# Designing a Minibinder Against a TetR-Type Domain

The target is a TetR-type helix-turn-helix domain-containing protein from Vibrionaceae.

Target sequence: MSKRAQTRERILQAAWQLFAESGYEETTTRQIARHAGVADGTVFSHFPNKLTLLREGMLSQLTQLSQLALTQHSGNGEFDTGMHLARTYYQYYFANVALSRALLKEVIWDLEYYQNFNQQLFDHVSQPPALKAKLPLLMDCYFMTLIRHLSKPDPDVSQALHELESKYRQILASSPH

Starting binder, the first baseline: MKKEKRMALMVFALPPALIFLPDSKGGDSDEDKFNLSDYGDDPKANVDAAFDFVEEIFDRVDE

Folding the sequences together gives this model.
Amino acid sequence: MSKRAQTRERILQAAWQLFAESGYEETTTRQIARHAGVADGTVFSHFPNKLTLLREGMLSQLTQLSQLALTQHSGNGEFDTGMHLARTYYQYYFANVALSRALLKEVIWDLEYYQNFNQQLFDHVSQPPALKAKLPLLMDCYFMTLIRHLSKPDPDVSQALHELESKYRQILASSPH
Amino acid sequence: MKKEKRMALMVFALPPALIFLPDSKGGDSDEDKFNLSDYGDDPKANVDAAFDFVEEIFDRVDE
């Protein structure tokens, strides 16, 4: 690992400790620099702002969680694997409610980009035609169920996952027109 | 579309994309389409391949 990559990792670790201790909104990039033992300019060189730190840190953790979840999963079939992954991701977001909400604000009002991404994704994966027709609905249910439950005053991951699983079972059981 | 919007969407949409990637063998014939079964049974390799594929999709959207 290069010195730049080592410094980047130190900055991310410092940020996550401070987010947990002091809260996301209260943590400044200057505090992160001090905690990481680097100059303020070094932090800005790697991460132009706190929101970039949040995005990259959460994505890195979700990548690791994906690998772990697939290694640990012992269920049968695509639905059980899909629900195991969904459970892993929802548990992560609900363990990090303030961070998840901060990032959702950036996404929720640019749904054209979301729709373009989904179209390109679904056009370039190999899927049975019946399932392919349902992918936009399954993805929308995942995203909207997450948003609805994270927006509640006292978010409950068990309630969110129960609702998501119920929706998925209904969608996958329906016949194409 | 800016890198910031792409990264924010990746946090929330990229994991469920992994949920819906195919894992059945021999179900496709189109070389231009992604099939996770082409990457064997190694969970780490499968996740890396899926996320690399999703990055390529974002590149197409950003064109």

All structures here are computer models, and every effect on binding is an estimate drawn from them that no experiment has yet tested.

## Both helices and the Asp110 edge

Problem: Pro43 sits at the start of the binder's helix 2, resting against the target's Leu70 and Thr71. What happens to the complex with the mutation Pro43Ala?

Solution: With Pro43Ala, predicted binding is unchanged, and the baseline stays as it is. Ala43 still touches both Leu70 and Thr71. Elsewhere, the binder's Arg60 picks up the target's Gln120, while Val11 loses Arg55 and Pro22 loses Ser126. The likely reason for the flat result is that a small nonpolar side chain is enough to keep this contact.

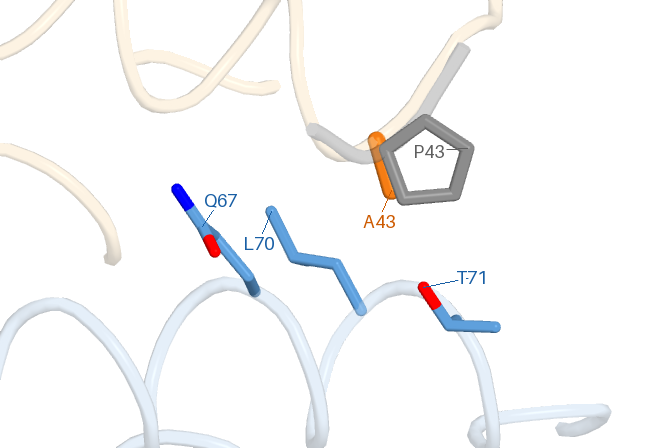
Close-up of Pro43Ala, with the old side chain in gray, the new one in orange and the target's Gln67, Leu70 and Thr71 in blue. Dashes in these pictures mark polar contacts in a single prediction; the discussion ignores those that don't recur across predictions.

Problem: Met10, on the binder's helix 1, lies against the target's Leu59. Does it matter if this long, flexible side chain becomes a branched one, through Met10Ile?

Solution: Met10Ile leaves predicted binding unchanged, so the baseline keeps Met10. The model cannot place Ile10 with any certainty, which means the old contact with Leu59 is no longer reliably seen. Since the prediction does not suffer, that single contact probably contributes little.

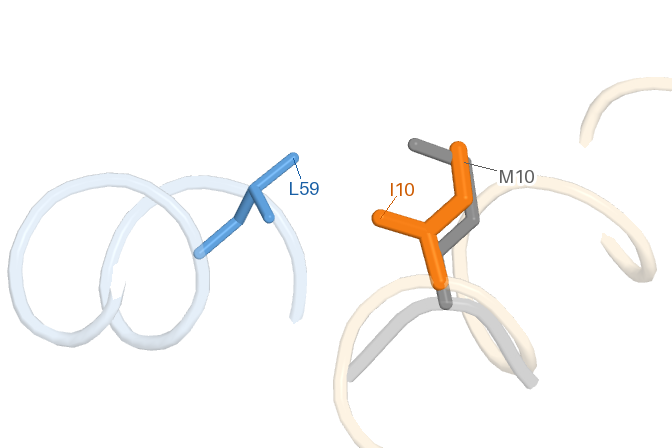
Close-up of Met10Ile beside the target's Leu59.

Problem: Pro22 is near the end of helix 1, against the target's Val125, Ser126 and Gln127. Val61 is near the end of helix 2, against Tyr113, Asn116, Phe117 and Gln120. What do Pro22Val and Val61Ile do when made together?

Solution: Predicted binding is greatly improved by the pair Pro22Val and Val61Ile, and this variant becomes the new baseline. Val22 leaves its old partners and meets the target's Thr81 and Leu85 instead. Ile61 holds the same four residues as Val61 did. Nearby, Pro16 gains Phe143, and both Ile19 and Phe20 gain Phe79, although Phe12 loses Ser100 and Leu146 and Phe20 loses Tyr168. The added nonpolar contact along helix 1 may help, but the two mutations are never separated, so neither can claim the gain.

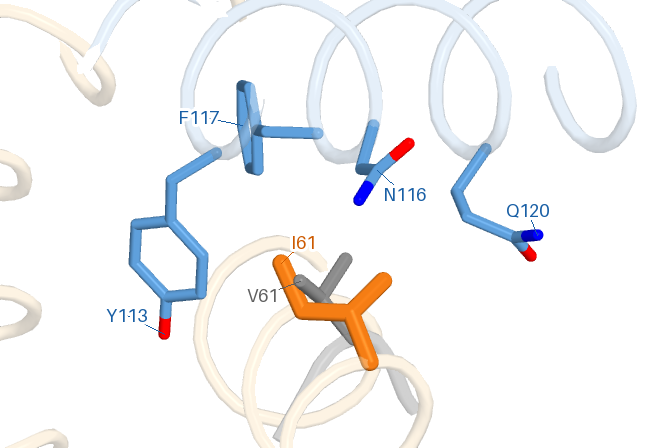
Close-up of Val61Ile with the target's Tyr113, Asn116, Phe117 and Gln120.

Problem: Lys5, near the start of helix 1, forms a salt bridge with the target's Asp110 and also touches Tyr113. Is the choice of positive side chain important here, as tested by Lys5Arg?

Solution: Lys5Arg is predicted to leave the stability of the complex unchanged, and the baseline keeps Lys5. Arg5 retains the salt bridge with Asp110 and the contact with Tyr113. The backbone of the binder's Glu4 gains a hydrogen bond to the target's Arg55, while Lys33 loses Val125. Lysine and arginine are both positively charged, which probably explains why either one serves opposite Asp110.

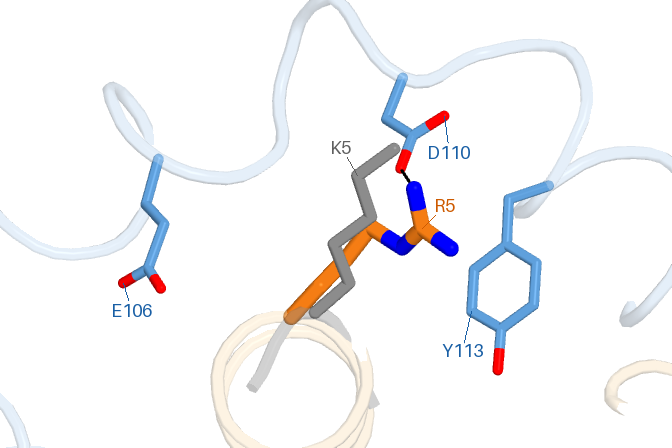
Close-up of Lys5Arg with the target's Glu106, Asp110 and Tyr113.

## The loop and the middle of helix 1

Problem: Asp38 lies in the loop between the binder's helices and has no steady contact with the target. Can a mutation away from the interface, Asp38Asn, still matter?

Solution: Asp38Asn is predicted to destabilize the complex, so it is not carried forward. Asn38 touches the target no more than Asp38 does. Some contacts shift at a distance: Phe12 gains the target's Ser100 and Phe20 gains Phe122, while Pro16 loses Phe143 and both Ile19 and Phe20 lose Phe79. The mutation removes a negative charge, but the contacts do not show why that should cost anything.

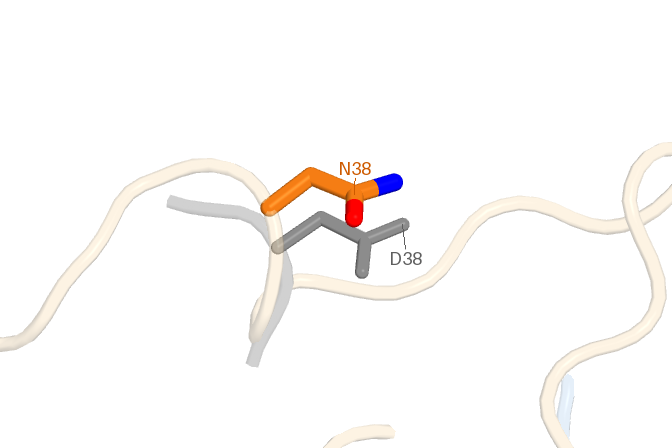
Close-up of Asp38Asn, where no target residue is close enough to be drawn.

Problem: Phe12, in the middle of helix 1, is surrounded by the target's Tyr93, Leu103, Leu104, Val107 and Phe143. Ser24, at the far end of the same helix, only grazes Ser126, Gln127 and Pro128. What follows from adding polar reach at both places with Phe12Tyr and Ser24Gln?

Solution: For Phe12Tyr with Ser24Gln, predicted binding is unchanged, and the baseline stands. The side chain of Tyr12 forms a hydrogen bond with the backbone of the target's Ser100 and reaches Leu146, but gives up Val107. Gln24 settles against Gln127. Against these gains, Lys5 no longer rests on Asp110, and Ile19 and Phe20 both lose Phe79. Gains and losses may simply offset each other, though the pair hides what each mutation does alone.

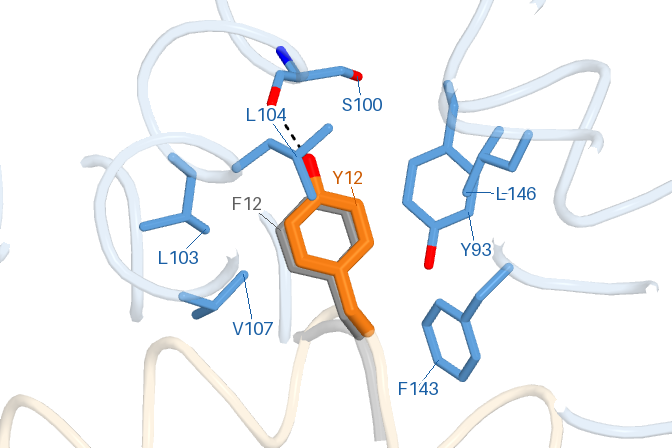
Close-up of Phe12Tyr with the target's Tyr93, Ser100, Leu103, Leu104, Val107, Phe143 and Leu146.

Problem: Leu21, late in helix 1, touches the target's Val125. Ile57, on helix 2, touches Phe117, Gln120 and Leu121. How does the complex respond to Leu21Tyr together with Ile57Val?

Solution: The combination of Leu21Tyr and Ile57Val is predicted to destabilize the complex strongly, and the baseline keeps both original residues. Tyr21 finds no steady place on the target, and the shorter Val57 keeps Phe117 and Gln120 but loses Leu121. Lys5 also loses Tyr113, and Ile19 and Phe20 lose Phe79, despite new contacts from Glu4 and Ala8. Lost nonpolar contact at both mutated positions is a plausible cause, with the share of each unknown.

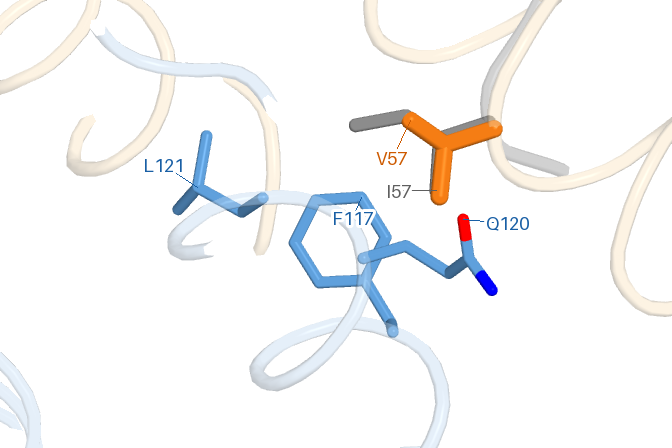
Close-up of Ile57Val with the target's Phe117, Gln120 and Leu121.

Problem: Leu18, on helix 1, rests against the target's Leu85. Does a larger aromatic side chain, introduced by Leu18Tyr, make better use of this spot?

Solution: Predicted binding is reduced by Leu18Tyr, and Leu18 remains in the baseline. This happens even though Tyr18 touches more of the target: it keeps Leu85 and adds Ser66 and Leu70. The neighboring residues pay for it, as Ile19 and Phe20 lose Phe79 and the backbone of Phe20 loses its hydrogen bond to Gln127. Perhaps the bulk of tyrosine disturbs the way the helix settles. A longer list of contacts at one residue does not guarantee a better complex.

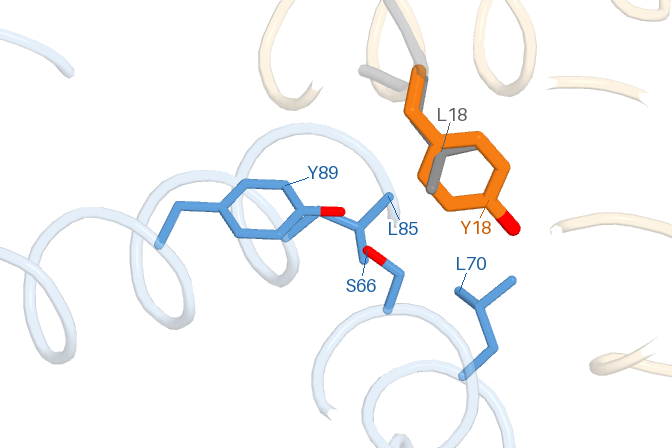
Close-up of Leu18Tyr with the target's Ser66, Leu70, Leu85 and Tyr89.

Problem: Ile19, the next residue along, is enclosed by the target's Phe79, Gly82, Leu85, Ala86, Tyr89 and Tyr142. Is there room for an aromatic ring, as in Ile19Phe?

Solution: Ile19Phe is predicted to destabilize the complex, so the baseline keeps Ile19. Phe19 holds on to Gly82 and gains Tyr168, but the other five contacts disappear. Val22 also loses Leu85, while Phe12 gains Ser100 and Leu146. The likeliest reading is that phenylalanine is too large for a site that isoleucine fills well.

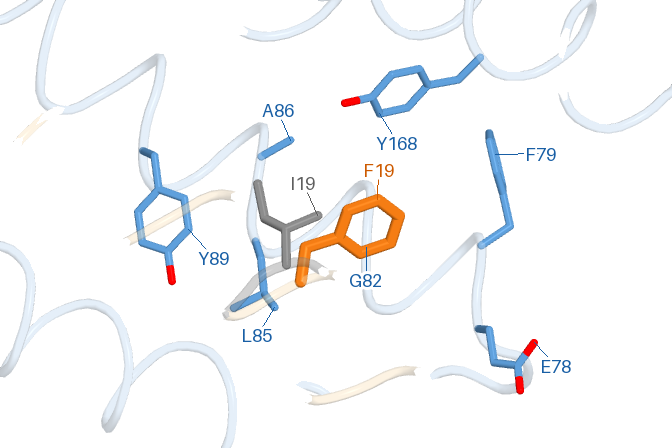
Close-up of Ile19Phe with the target's Glu78, Phe79, Gly82, Leu85, Ala86, Tyr89 and Tyr168.

## Helix 1 and its support from helix 2

Problem: Arg6, near the start of helix 1, only brushes the target's Tyr113. Lys44, near the start of helix 2, lies against Gln67. What becomes of the complex with Arg6Trp and Lys44Ser?

Solution: Predicted binding is strongly reduced by Arg6Trp with Lys44Ser, and neither mutation is kept. At the mutated positions the contacts look sound: Trp6 sits more firmly against Tyr113, and Ser44 still touches Gln67. The trouble shows next door, where Lys5 loses its contact with both Asp110 and Tyr113. The bulky tryptophan may crowd Lys5, but both mutations also remove a positive charge, and the pair cannot be untangled.

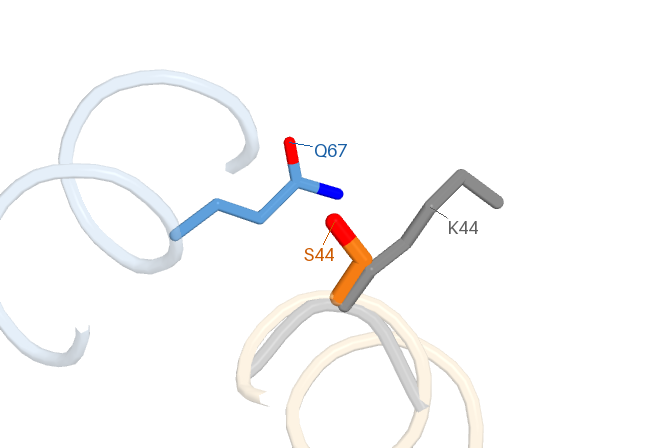
Close-up of Lys44Ser with the target's Gln67.

Problem: Ile19 returns, this time with a smaller, more polar replacement, Ile19Thr. It is joined by Val54Trp on helix 2, where Val54 touches the target's Phe117. Can the interface absorb both?

Solution: Ile19Thr and Val54Trp together are predicted to destabilize the complex strongly, and the baseline is unaltered. The model settles on no reliable position for either Thr19 or Trp54, so the contacts of Ile19 and Val54 can no longer be counted on. Threonine is more polar than isoleucine and so probably suits this mostly nonpolar site less well, though Trp54 may share the blame.

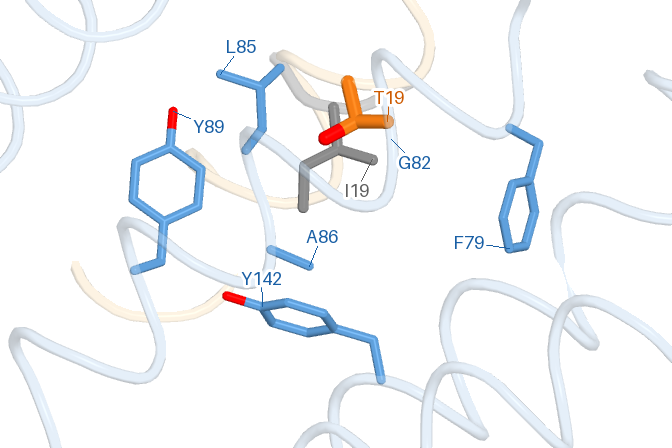
Close-up of Ile19Thr with the target's Phe79, Gly82, Leu85, Ala86, Tyr89 and Tyr142.

Problem: Pro15, in the middle of helix 1, rests against the target's Tyr89, and Leu21 against Val125. Both spots are nonpolar. What do two other nonpolar residues do there, in Pro15Leu and Leu21Phe?

Solution: With Pro15Leu and Leu21Phe, predicted binding is strongly reduced, and the variant is set aside. Yet Leu15 still touches Tyr89, and Phe21 keeps Val125 while adding Leu121. The visible losses are elsewhere on helix 1: Val11 from Arg55, Pro16 from Phe143 and Ile19 from Phe79. These seem too modest to explain so large a drop, and the contacts offer no clear reason.

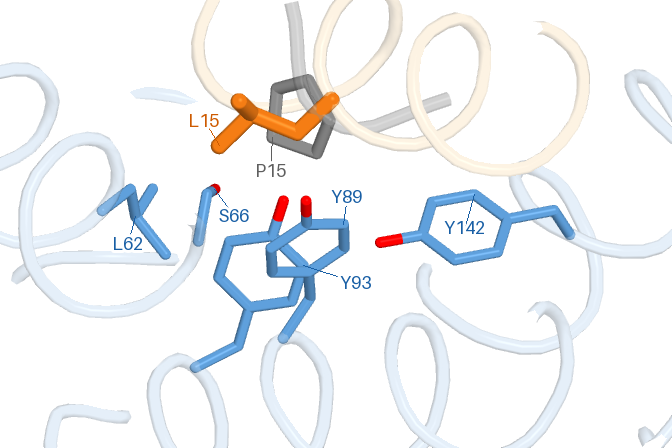
Close-up of Pro15Leu with the target's Leu62, Ser66, Tyr89, Tyr93 and Tyr142.

Problem: Suppose Pro15 is replaced by a flexible side chain, Pro15Met, while Ser24 gains a polar one, Ser24Asn. Where does that leave the complex?

Solution: Pro15Met with Ser24Asn lowers predicted binding, and the baseline retains Pro15 and Ser24. Met15 touches the target's Leu62 as well as Tyr89, and Asn24 sits against Gln127, where Ser24 only grazes the surface. Ala8 and Phe12 also gain contacts, but the backbone of Phe20 loses its hydrogen bond to Gln127. That loss may matter, yet the contacts as a whole do not account for the result.

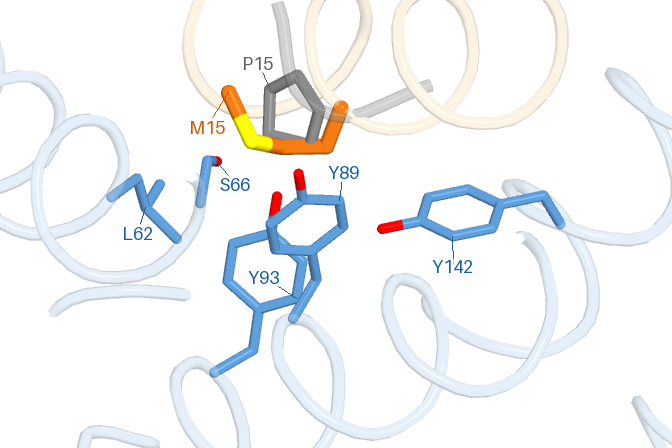
Close-up of Pro15Met with the target's Leu62, Ser66, Tyr89, Tyr93 and Tyr142.

## The loop contact and the Phe117 surface

Problem: Met7, on helix 1, touches the target's Arg55. In the loop, the side chain of Lys33 forms a hydrogen bond with the backbone of Asp123 and lies against His124, Val125 and Ser126, although the target's positively charged Lys132 is close by. How does leucine fare at both places, with Met7Leu and Lys33Leu?

Solution: The Met7Leu and Lys33Leu variant is predicted to destabilize the complex, so the baseline does not change. Leu7 keeps Arg55 and adds Glu56. Leu33 touches only His124, with a hydrogen bond between the two backbones, and Arg60 loses its own contact with His124. A leucine side chain cannot form hydrogen bonds, so the lost link to Asp123 is a reasonable suspect, but the paired design leaves this open.

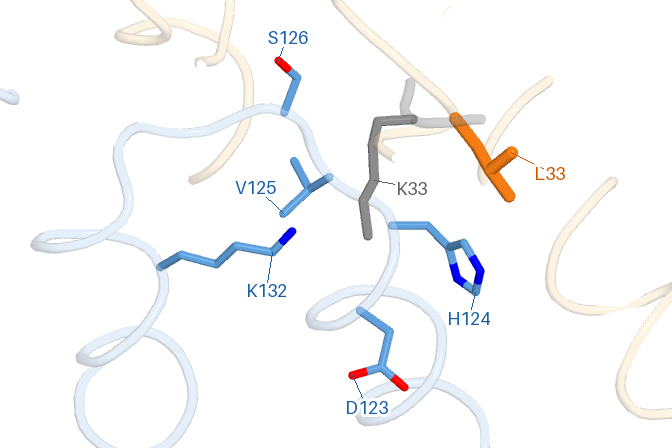
Close-up of Lys33Leu with the target's Asp123, His124, Val125, Ser126 and Lys132.

Problem: Ala8, on helix 1, touches the target's Arg55, and Ile57 touches Phe117, Gln120 and Leu121. Is there space for large aromatic residues at both, through Ala8Trp and Ile57Phe?

Solution: Ala8Trp plus Ile57Phe is predicted to destabilize the complex strongly, and the smaller residues stay in the baseline. Neither Trp8 nor Phe57 receives a trustworthy position in the model, so the original contacts are no longer assured. Both mutations add bulk, and lack of room is the probable cause, without showing which of the two does more harm.

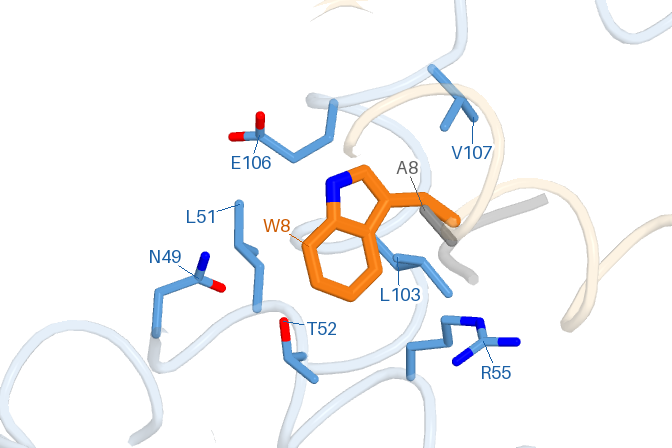
Close-up of Ala8Trp with the target's Asn49, Leu51, Thr52, Arg55, Leu103, Glu106 and Val107.

Problem: Phe51, on helix 2, lies against the target's Leu59, with Ile57 further along the same helix. What do more polar side chains do here, in Phe51His and Ile57Glu?

Solution: Predicted binding is reduced by Phe51His and Ile57Glu, and the baseline carries on without them. His51 only grazes Leu59 and Thr63. Glu57 keeps Phe117 and Gln120 but loses Leu121. Lys5 also loses its salt bridge with Asp110. Polar and charged groups are generally poor partners for nonpolar side chains such as Leu59 and Leu121, which may explain the drop, though not how it divides between the two.

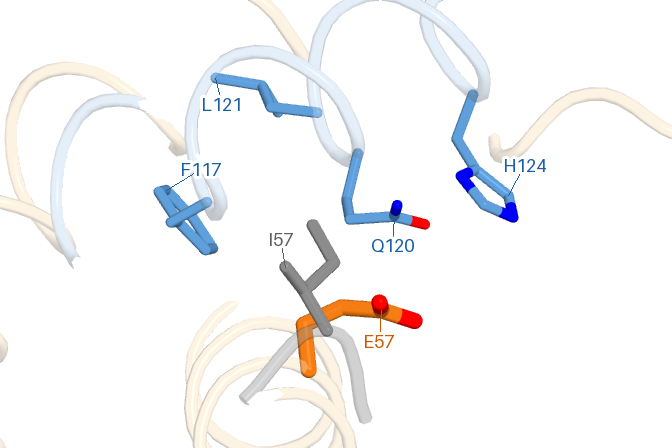
Close-up of Ile57Glu with the target's Phe117, Gln120, Leu121 and His124.

## The two ends of helix 1

Problem: Leu9, in the first half of helix 1, touches the target's Val107, Tyr113 and Tyr114. What does an aromatic ring do beside these two tyrosines, in Leu9Phe?

Solution: Leu9Phe is predicted to stabilize the complex, and this variant is the new baseline. Phe9 keeps all three contacts and adds Asp110. The gain comes despite losses further along, where Ile19 and Phe20 lose Phe79 and the backbone of Phe20 loses its hydrogen bond to Gln127. The larger aromatic side chain probably covers more of this tyrosine-lined patch, and as the only mutation made, it earns the credit.

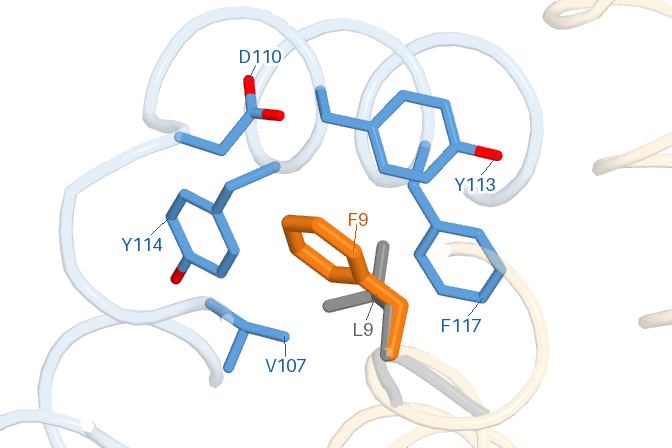
Close-up of Leu9Phe with the target's Val107, Asp110, Tyr113, Tyr114 and Phe117.

Problem: Met7 still touches only the target's Arg55, and Asp23, near the end of helix 1, touches only Phe79. What is the effect of a positive charge at the first and an aromatic ring at the second, with Met7Arg and Asp23Phe?

Solution: Predicted binding is improved by Met7Arg and Asp23Phe, and both are carried forward. Arg7 keeps Arg55, reaches Leu59 and forms a salt bridge with Glu56. Phe23 keeps Phe79 and adds Gly82, Leu131, Leu138 and Tyr168. Val22 and Lys25 now touch Glu78, while Ala8 loses Arg55, Met10 loses Leu59 and Asp62 loses its contact with Tyr113. Each new side chain appears to match its surroundings, one by charge and one by nonpolar character, but their separate contributions are unknown.

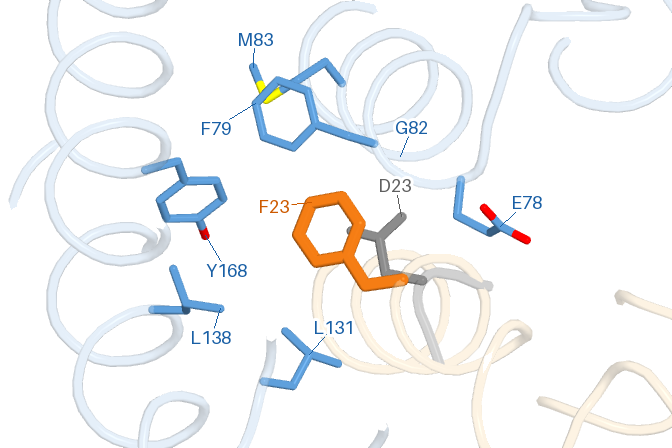
Close-up of Asp23Phe with the target's Glu78, Phe79, Gly82, Met83, Leu131, Leu138 and Tyr168.

## The whole interface

This last baseline is the best design overall, with predicted binding greatly improved over the start. It carries Met7Arg, Leu9Phe, Pro22Val, Asp23Phe and Val61Ile.

Final design: MKKEKRRAFMVFALPPALIFLVFSKGGDSDEDKFNLSDYGDDPKANVDAAFDFVEEIFDRIDE

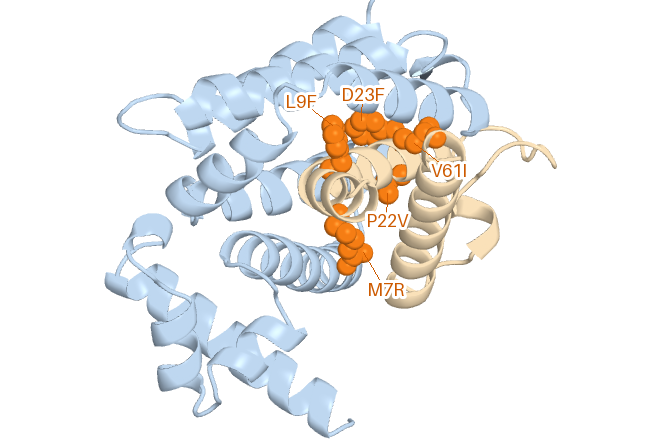
The whole final complex, with the target in pale blue, the binder in pale orange and the side chains that differ from the start as orange spheres.

## What this target wants from a binder

The predictions favor a helix 1 that presents a mostly nonpolar face to the target. Ile19 is central: phenylalanine alone lowers the prediction, and threonine does so within a pair, so a medium-sized, branched nonpolar residue looks best. Leu18 is also preferred over tyrosine. Position 9 favors phenylalanine beside Tyr113 and Tyr114. Phenylalanine at 23 and valine at 22 suit the final model, though both arrive in pairs.

On helix 2, Ile57 faces Phe117, Gln120 and Leu121. Valine, phenylalanine and glutamate there all appear in weakened variants, always with a second mutation, so keeping isoleucine is the cautious choice. The same caution applies to Pro15 and Leu21.

Charge is best placed opposite its complement. Either lysine or arginine at position 5 serves Asp110, and arginine at 7 can pair with Glu56. In the loop, Lys33 is worth keeping for its hydrogen bond to the backbone of Asp123.

Positions 10 and 43 are more tolerant in the single swaps tried. What the predictions advise against is added bulk where helix 1 already fits closely, and polar groups against nonpolar patches. Contact lists need care too: Leu18Tyr gains contacts and is predicted to bind less well, while Asp38Asn weakens the prediction without touching the target at all.